# A helical minibinder against a DUF1722 domain

The surface covered by this binder belongs to a DUF1722 domain-containing protein from Bacilli. It is largely helical, with basic side chains beside a patch of tyrosine, valine and proline.

Target sequence: MKISHLTQTHWASYKYLVMAHSQVEYNYIRKLFKGNEWSPLKETSYQAALTRALNTPPTIGSLTNAYQHIWGYFKHVATSSEKALFQDYLGHLTLTEDLVRPFLSQLTITYQVPYLLKTKLLFD

Starting 64-residue minibinder: QKMTPKQRKMFIYMAKRLYEDYLKAKKDNKDEGDEALDDFKSFLAVFGDEDGDVVEEVIELLLQ

Structure prediction before any mutation:
């Protein structure tokens, strides 16, 4: 059975949130989606992997990785000031002080990026 | 959901950049290439059939 549009868009919306929580589960889910084939067993595995990821506390490393991936969508359109702000906010990232997330949310709105407007890491 | 003209222009630009990133990544590392391709497919899959003309425009630009 082919992967439905609904299933693909559900994963697309969660991929950066999962990446922020667990690189292991992110990679596992990527493998589930290879081959464009879906099954009840894959659906069960997918939901279990989402749960395991969200129960894994994020680290500064995993958050940085997710934010760098999202930044990739902006790096070719961003102004010099926006690039400098991203680097500054990323350099000061802690688990309790995160200026990167609201900055990337604002850039998504500013540049009207439909794909990122639905991403759970930025717009839960 | 129907895109505004501004969103359409940005979508096409970002799709082209993601595809170019994929072409670069696959030369360096298979897993990085696979991840970049997954990102490209996920980006395109966000839009349903009602945005199919935008997806076709991106494909035409990439075939140039």
């Amino acid at each position: 059975m082919k992967i439905s549009h609904l299933t693909q868009t559900h994963w697309a919306s969660y991929k950066y949130l999962v990446m922020a929580h667990s690189q292991v589960e992110y990679n596992y889910i990527r493998k589930l989606f290879k081959g464009n084939e879906w099954s009840p067993l894959k659906e069960t595995s997918y939901q279990a992997a989402l749960t395991r990821a969200l129960n894994t506390p994020p680290t500064i490393g995993s958050l940085t990785n997710a934010y760098q991936h999202i930044w990739g969508y902006f790096k070719h359109v961003a102004t010099s000031s926006e690039k400098a702000l991203f680097q500054d906010y990323l350099g000061h990232l802690t688990l309790t002080e995160d200026l990167v997330r609201p900055f990337l949310s604002q850039l998504t709105i500013t540049y009207q990026v439909p794909y990122l407007l639905k991403t759970k890491l930025l717009f839960d | 959901q129907k895109m505004t003209p501004k969103q359409r222009k940005m979508f096409i630009y970002m799709a082209k950049r993601l595809y170019e990133d994929y072409l670069k990544a696959k030369k360096d590392n298979k897993d990085e290439g696979d991840e970049a391709l997954d990102d490209f497919k996920s980006f395109l899959a966000v839009f349903g059939d009602e945005d199919g003309d935008v997806v076709e425009e991106v494909i035409e630009l990439l075939l140039q």

The binder's first helix lay across target residues Tyr73, His76, Val77 and Tyr111 to Pro114. Its second helix presented acidic groups to the target's Lys15, Arg30 and Lys34, and nonpolar groups to Tyr115 and its surroundings.

All structures and outcomes were computed rather than measured, with changes in binding reflecting how a model rated each predicted interface. Each variant was made by substitution in the best binder so far, called the reference.

## p.Asp38Glu

Binder Asp38, in the second helix, formed a salt bridge with target Arg30. With glutamate there, the variant scored above the starting design and became the reference. The same bridge persisted, so the extra methylene may simply have let the charges meet more comfortably.

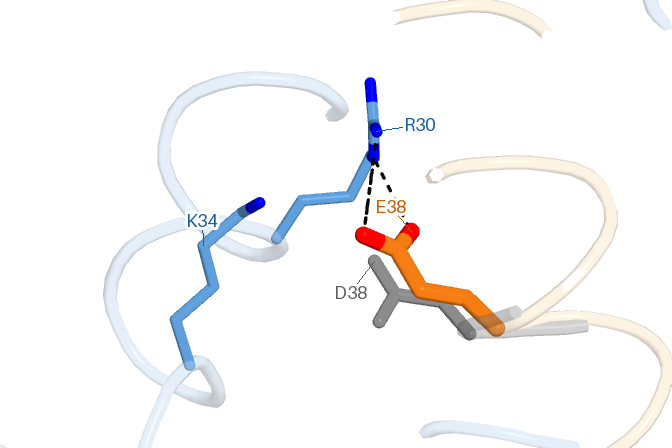
The p.Asp38Glu substitution beside target Arg30 and Lys34, with the old side chain gray, the new one orange and target residues blue. Each close-up shows one of several predicted models, with close polar atoms joined by dashes; the description keeps to bonds found in a majority of the models.

## p.Arg17Gln

In the first helix, binder Arg17 lay against target His76 and hydrogen-bonded to it. Glutamine scored about level with the reference and was not adopted. It kept the packing without the hydrogen bond, suggesting that the bond contributed little.

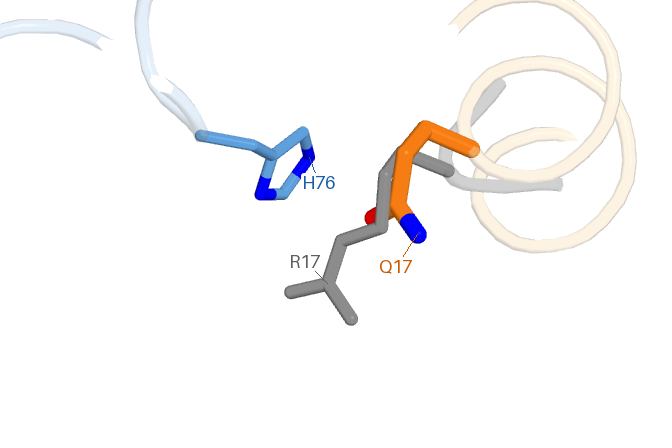
The p.Arg17Gln substitution next to target His76.

## p.Met14Ile + p.Asp21Glu + p.Asp34Glu + p.Glu38Asp

Binder Met14 touched target Tyr73 and Val113, and binder Asp21 hydrogen-bonded to target His76. On the second helix, Asp34 and Glu38 paired with target Lys34 and Arg30, respectively. The combination underperformed in silico and could not be placed reliably on the target. Undoing the earlier gain at position 38 may have contributed, as may putting a β-branched isoleucine in a helix, but the effects could not be separated.

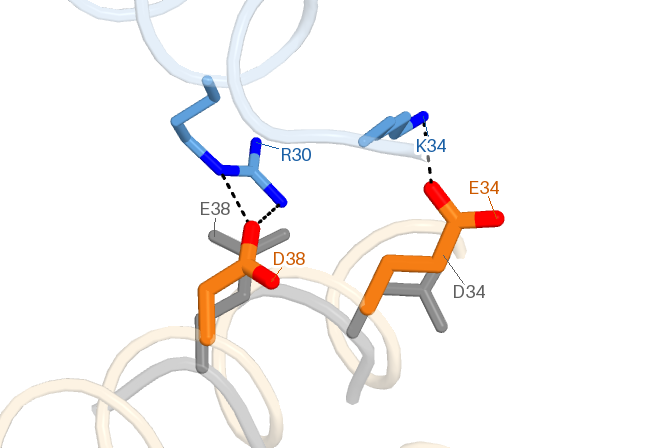
The p.Glu38Asp and p.Asp34Glu substitutions with target Arg30 and Lys34.

## p.Phe43Trp

The ring of binder Phe43, in the second helix, rested against target Tyr73 and Tyr115. The predicted effect of tryptophan was strongly negative. No dependable binding geometry emerged; a plausible inference is that the space beside these tyrosines accommodated a phenyl ring but not the larger indole.

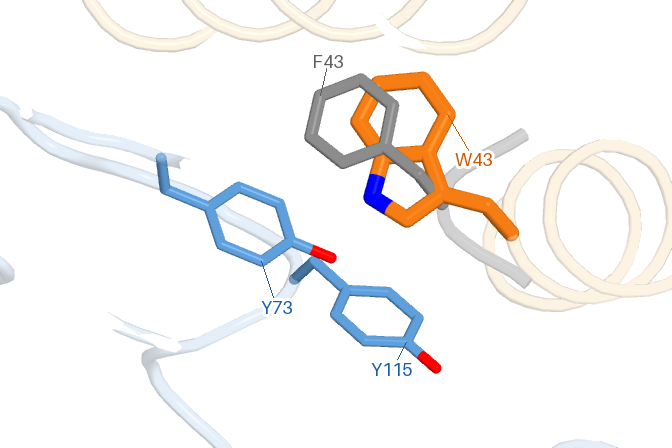
The p.Phe43Trp substitution beside target Tyr73 and Tyr115.

## p.Leu18Gly + p.Asp39Gln

Leu18 of the binder's first helix contacted target Tyr73, while Asp39 of the second formed a salt bridge with target Lys15. This variant came out far behind in the prediction, and its placement was uncertain. Glycine removes a nonpolar side chain and tends to destabilize helices, while glutamine removes a charge. Either or both could have been responsible.

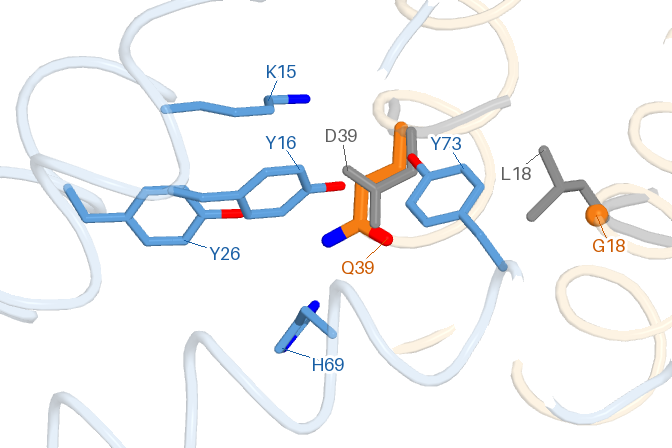
The p.Leu18Gly + p.Asp39Gln variant overlaid on the reference pose, with target Lys15, Tyr16, Tyr26, His69 and Tyr73.

## p.Asp31Trp

Binder Asp31, early in the second helix, was another ionic partner of target Arg30. Tryptophan scored below the reference and gave no trustworthy arrangement of the complex. Exchanging a small carboxylate for a bulky neutral ring probably spoiled the charge match with the arginine.

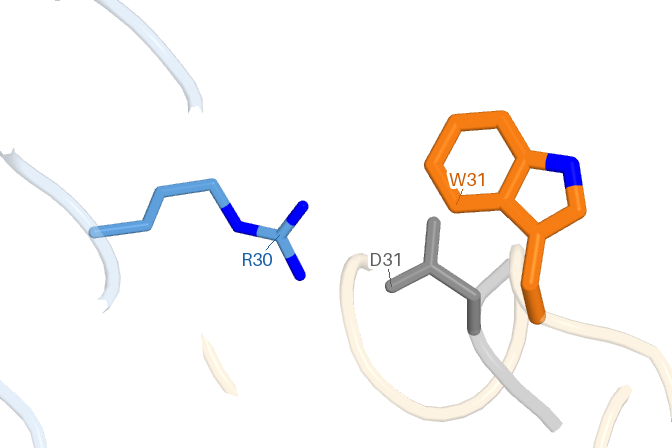
The p.Asp31Trp substitution near target Arg30.

## p.Glu35Val + p.Phe43Gln

Binder Glu35 hydrogen-bonded to target Tyr26 and lay against that ring, Arg30 and His69; binder Phe43 met target Tyr73 and Tyr115. Replacing both put the variant far below the reference, with its contacts unresolved. Valine cannot supply a side-chain hydrogen bond, and glutamine lacks an aromatic face, although the share of each in the loss remained unknown.

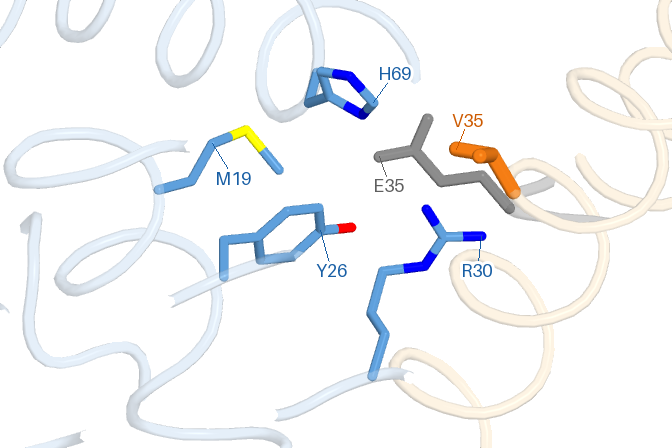
The p.Glu35Val substitution, superimposed on the reference pose, among target Met19, Tyr26, Arg30 and His69.

## p.Gln7His + p.Glu35Tyr

Gln7, in the binder's first helix, only grazed target Gln112, whereas binder Glu35 was settled among target Tyr26, Arg30 and His69. The pair underperformed by a wide margin in silico and yielded no convincing complex. Tyrosine may have been a poor substitute for a flexible acid near Arg30, but a cost from the histidine could not be excluded.

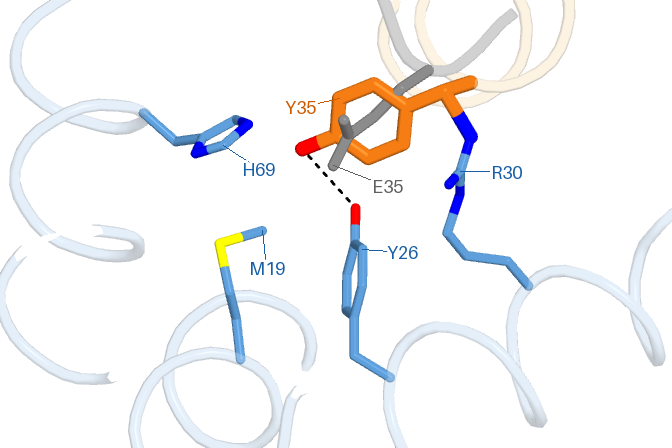
The p.Glu35Tyr substitution with target Met19, Tyr26, Arg30 and His69.

## p.Ser42Asp

Binder Ser42, in the second helix, hydrogen-bonded to target Lys15 and touched Tyr115. Aspartate came out ahead in the prediction and was carried forward. It formed a salt bridge with Lys15, kept the Tyr115 contact and reached target Ala12, while binder Val46 gained contact with target Pro114. Giving the lysine a charged partner in place of a hydroxyl was the likely advantage.

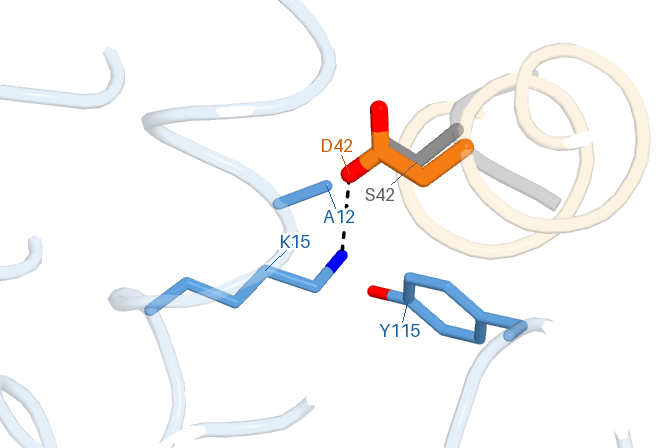
The p.Ser42Asp substitution beside target Ala12, Lys15 and Tyr115.

## p.Asp21Glu

In the new reference, Asp21 of the binder's first helix made a salt bridge to target Lys75 and a hydrogen bond to His76. The predicted effect of glutamate was about neutral, and the reference stood. Glu21 merely brushed both partners, and binder Met14 lost contact with target Tyr73, suggesting that these interactions carried little weight.

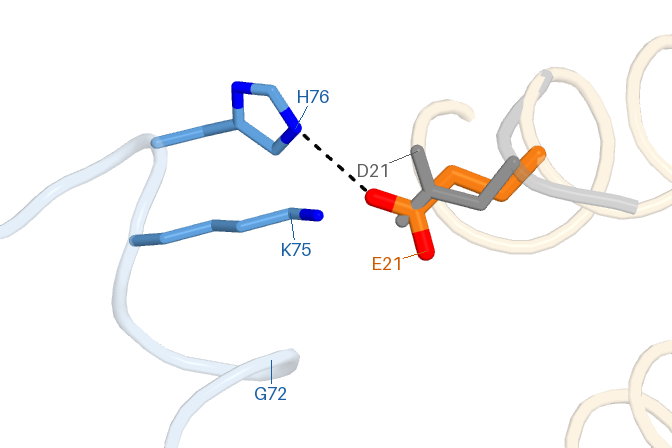
The p.Asp21Glu substitution near target Gly72, Lys75 and His76.

## p.Lys2Asp + p.Met10Leu + p.Arg17Gln + p.Ala45Leu

Binder Lys2, in a loop, had no lasting target contact. Binder Met10 skimmed target Val77 and Tyr111, Arg17 hydrogen-bonded to target His76, and Ala45 scarcely reached target His5 and Thr9. The variant scored above the reference, and all four substitutions were kept.

Leu10 now sat against target Val77 and Tyr111, and Leu45 against target His5, Gln8 and Thr9. Gln17 retained only its packing, and Asp2 remained unengaged. Binder Asp49 gained a hydrogen bond to target His5, and Glu50 a salt bridge to target Lys118, while binder Glu35 lost a hydrogen bond to target His69 and Val46 left target Pro114. Fuller packing by the leucines was a plausible cause, though neither was tested alone.

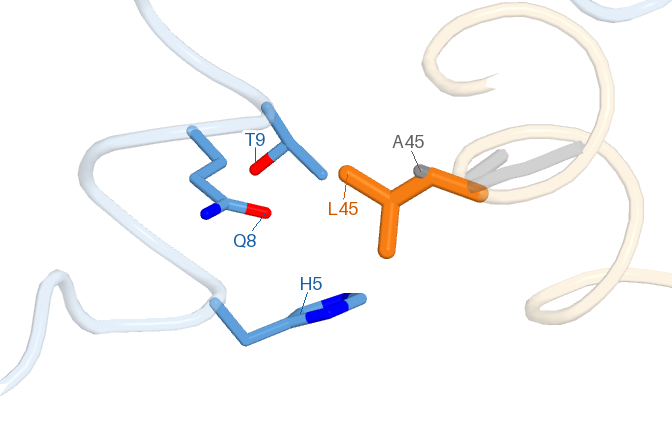
The p.Ala45Leu substitution with target His5, Gln8 and Thr9.

## p.Asp39Glu

Binder Asp39 was paired with target Lys15. Lengthening it to glutamate had a negative predicted effect. Yet Glu39 kept the bridge, hydrogen-bonded to target Tyr16 and Tyr73 and leaned on Tyr16, while binder Glu35 regained its bond to target His69. These contacts did not explain the decline.

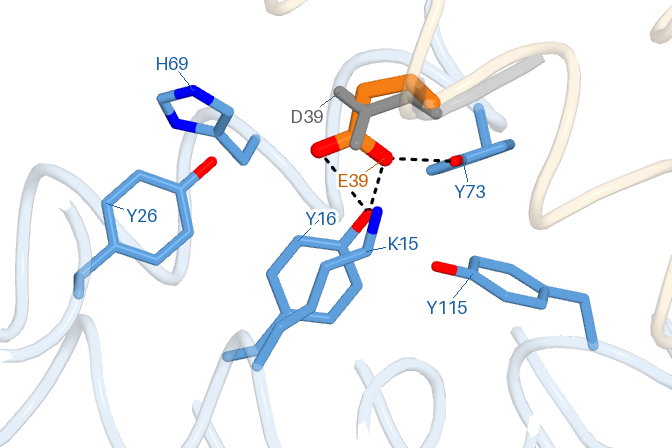
The p.Asp39Glu substitution among target Lys15, Tyr16, Tyr26, His69, Tyr73 and Tyr115.

## p.Gln17His

Binder Gln17 rested on target His76. Histidine came out roughly even in the prediction, so glutamine stayed. The new ring touched the same partner, consistent with a tolerant position where arginine, glutamine and histidine served similarly.

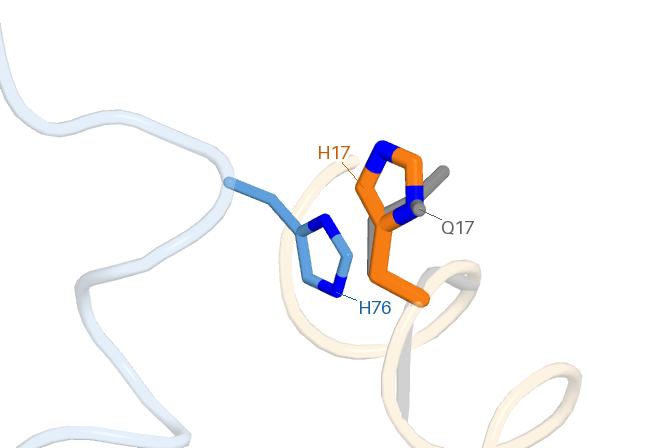
The p.Gln17His substitution next to target His76.

## p.Asp31Tyr

Binder Asp31 still formed its salt bridge with target Arg30. The tyrosine variant underperformed the reference in silico. Tyr31 lay along Arg30 and hydrogen-bonded to it and to target Asn27, but the ionic pairing was gone. Together with the tryptophan result, this suggested that a small acid suited the site better than an aromatic ring.

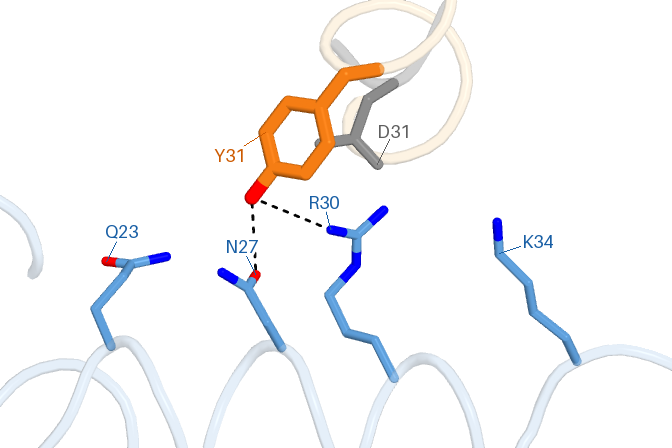
The p.Asp31Tyr substitution with target Gln23, Asn27, Arg30 and Lys34.

## p.Phe11Met + p.Gly52Pro

Neither Phe11, in the binder's first helix, nor Gly52, in a binder loop, touched the target consistently. The variant came out far ahead in the prediction and became the reference.

Met11 settled against target Tyr111, Val113 and Pro114. Binder Gln7, Met14 and Val46 gained packing with target Gln112, Phe74 and Pro114, respectively, while binder Phe47 lost its Pro114 contact. Flexible methionine may have reached a nonpolar patch that the rigid ring could not. Pro52 made no steady contact but could have stiffened its loop, so the credit belonged to the pair.

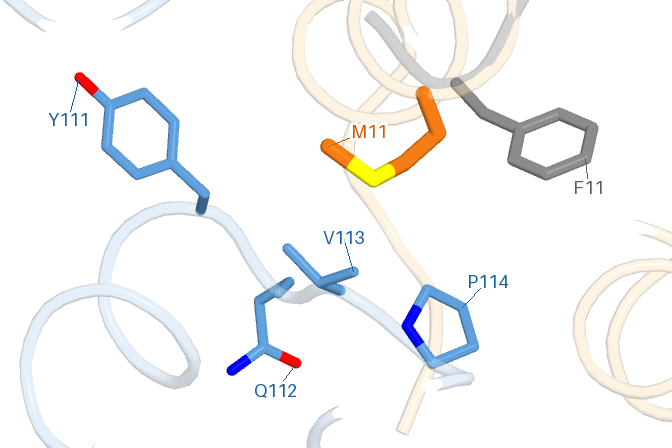
The p.Phe11Met substitution beside target Tyr111, Gln112, Val113 and Pro114.

## p.Leu10Tyr + p.Glu38Arg + p.Leu45Met + p.Val46Ile

Binder Leu10 contacted target Val77 and Tyr111, and Glu38 paired with target Arg30. Binder Leu45 covered target His5, Gln8 and Thr9, and Val46 met target Pro114, Tyr115 and Lys118. The variant scored below the reference.

Tyr10, Met45 and Ile46 kept their predecessors' partners, whereas Arg38 lost the salt bridge and lay against target Phe33. Among other shifts, binder Asp21 and Asp42 lost hydrogen bonds to target His76 and Gln8, and binder Gln7 gained one to the backbone of target Thr110. Charge reversal near Arg30 was a likely liability, although it was not isolated.

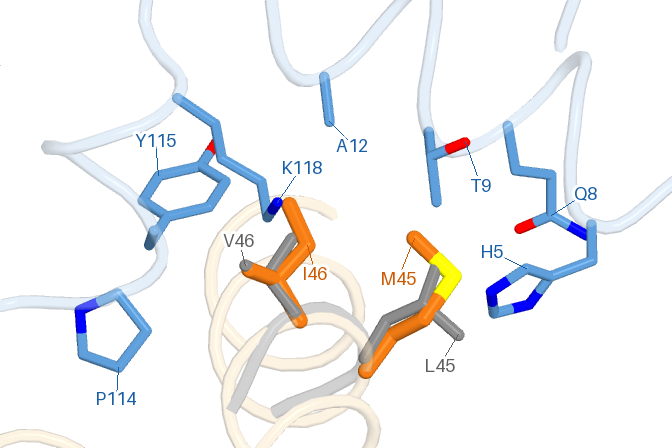
The p.Val46Ile and p.Leu45Met substitutions with target His5, Gln8, Thr9, Ala12, Pro114, Tyr115 and Lys118.

## The resulting design and the target's preferences

The best design was the variant that introduced p.Phe11Met + p.Gly52Pro. It also inherited p.Lys2Asp + p.Met10Leu + p.Arg17Gln + p.Asp38Glu + p.Ser42Asp + p.Ala45Leu, and it scored far above the start, with a confidently predicted interface.

Final sequence: QDMTPKQRKLMIYMAKQLYEDYLKAKKDNKDEGDEALEDFKDFLLVFGDEDPDVVEEVIELLLQ

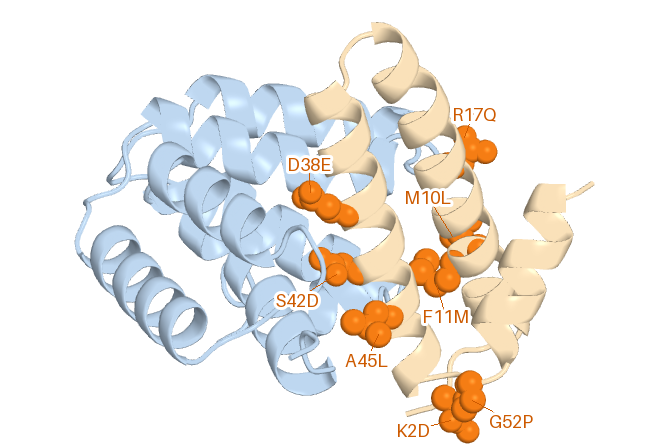
The whole final complex, with the target pale blue, the binder pale orange and side chains that differ from the start as orange spheres.

The predictions favored an acidic second helix on the binder: Asp31 and Glu38 facing target Arg30, Asp34 facing target Lys34, Asp39 and Asp42 sharing target Lys15, and Glu35 bonded to target Tyr26. Length mattered as well as charge, since glutamate was preferred at position 38 and aspartate at 39.

They also favored nonpolar side chains of moderate size. Binder Leu10, Met11, Met14, Leu18, Phe43 and Val46 covered the target patch formed by Tyr73, Phe74, Val77 and Tyr111 to Tyr115, while binder Leu45 met the target's N-terminal helix. Most of this evidence came from combined substitutions, as did the support for proline at binder position 52. Binder positions 17 and 21 tolerated the polar alternatives tried.

The modelled results argued against aromatic rings at binder position 31 and tryptophan at 43, and less directly against glycine at 18, glutamine at 43 and loss of the acids at 35, 38 or 39. Extra hydrogen bonds alone did not ensure better predicted binding; matching charge and side-chain size to each site was the better guide.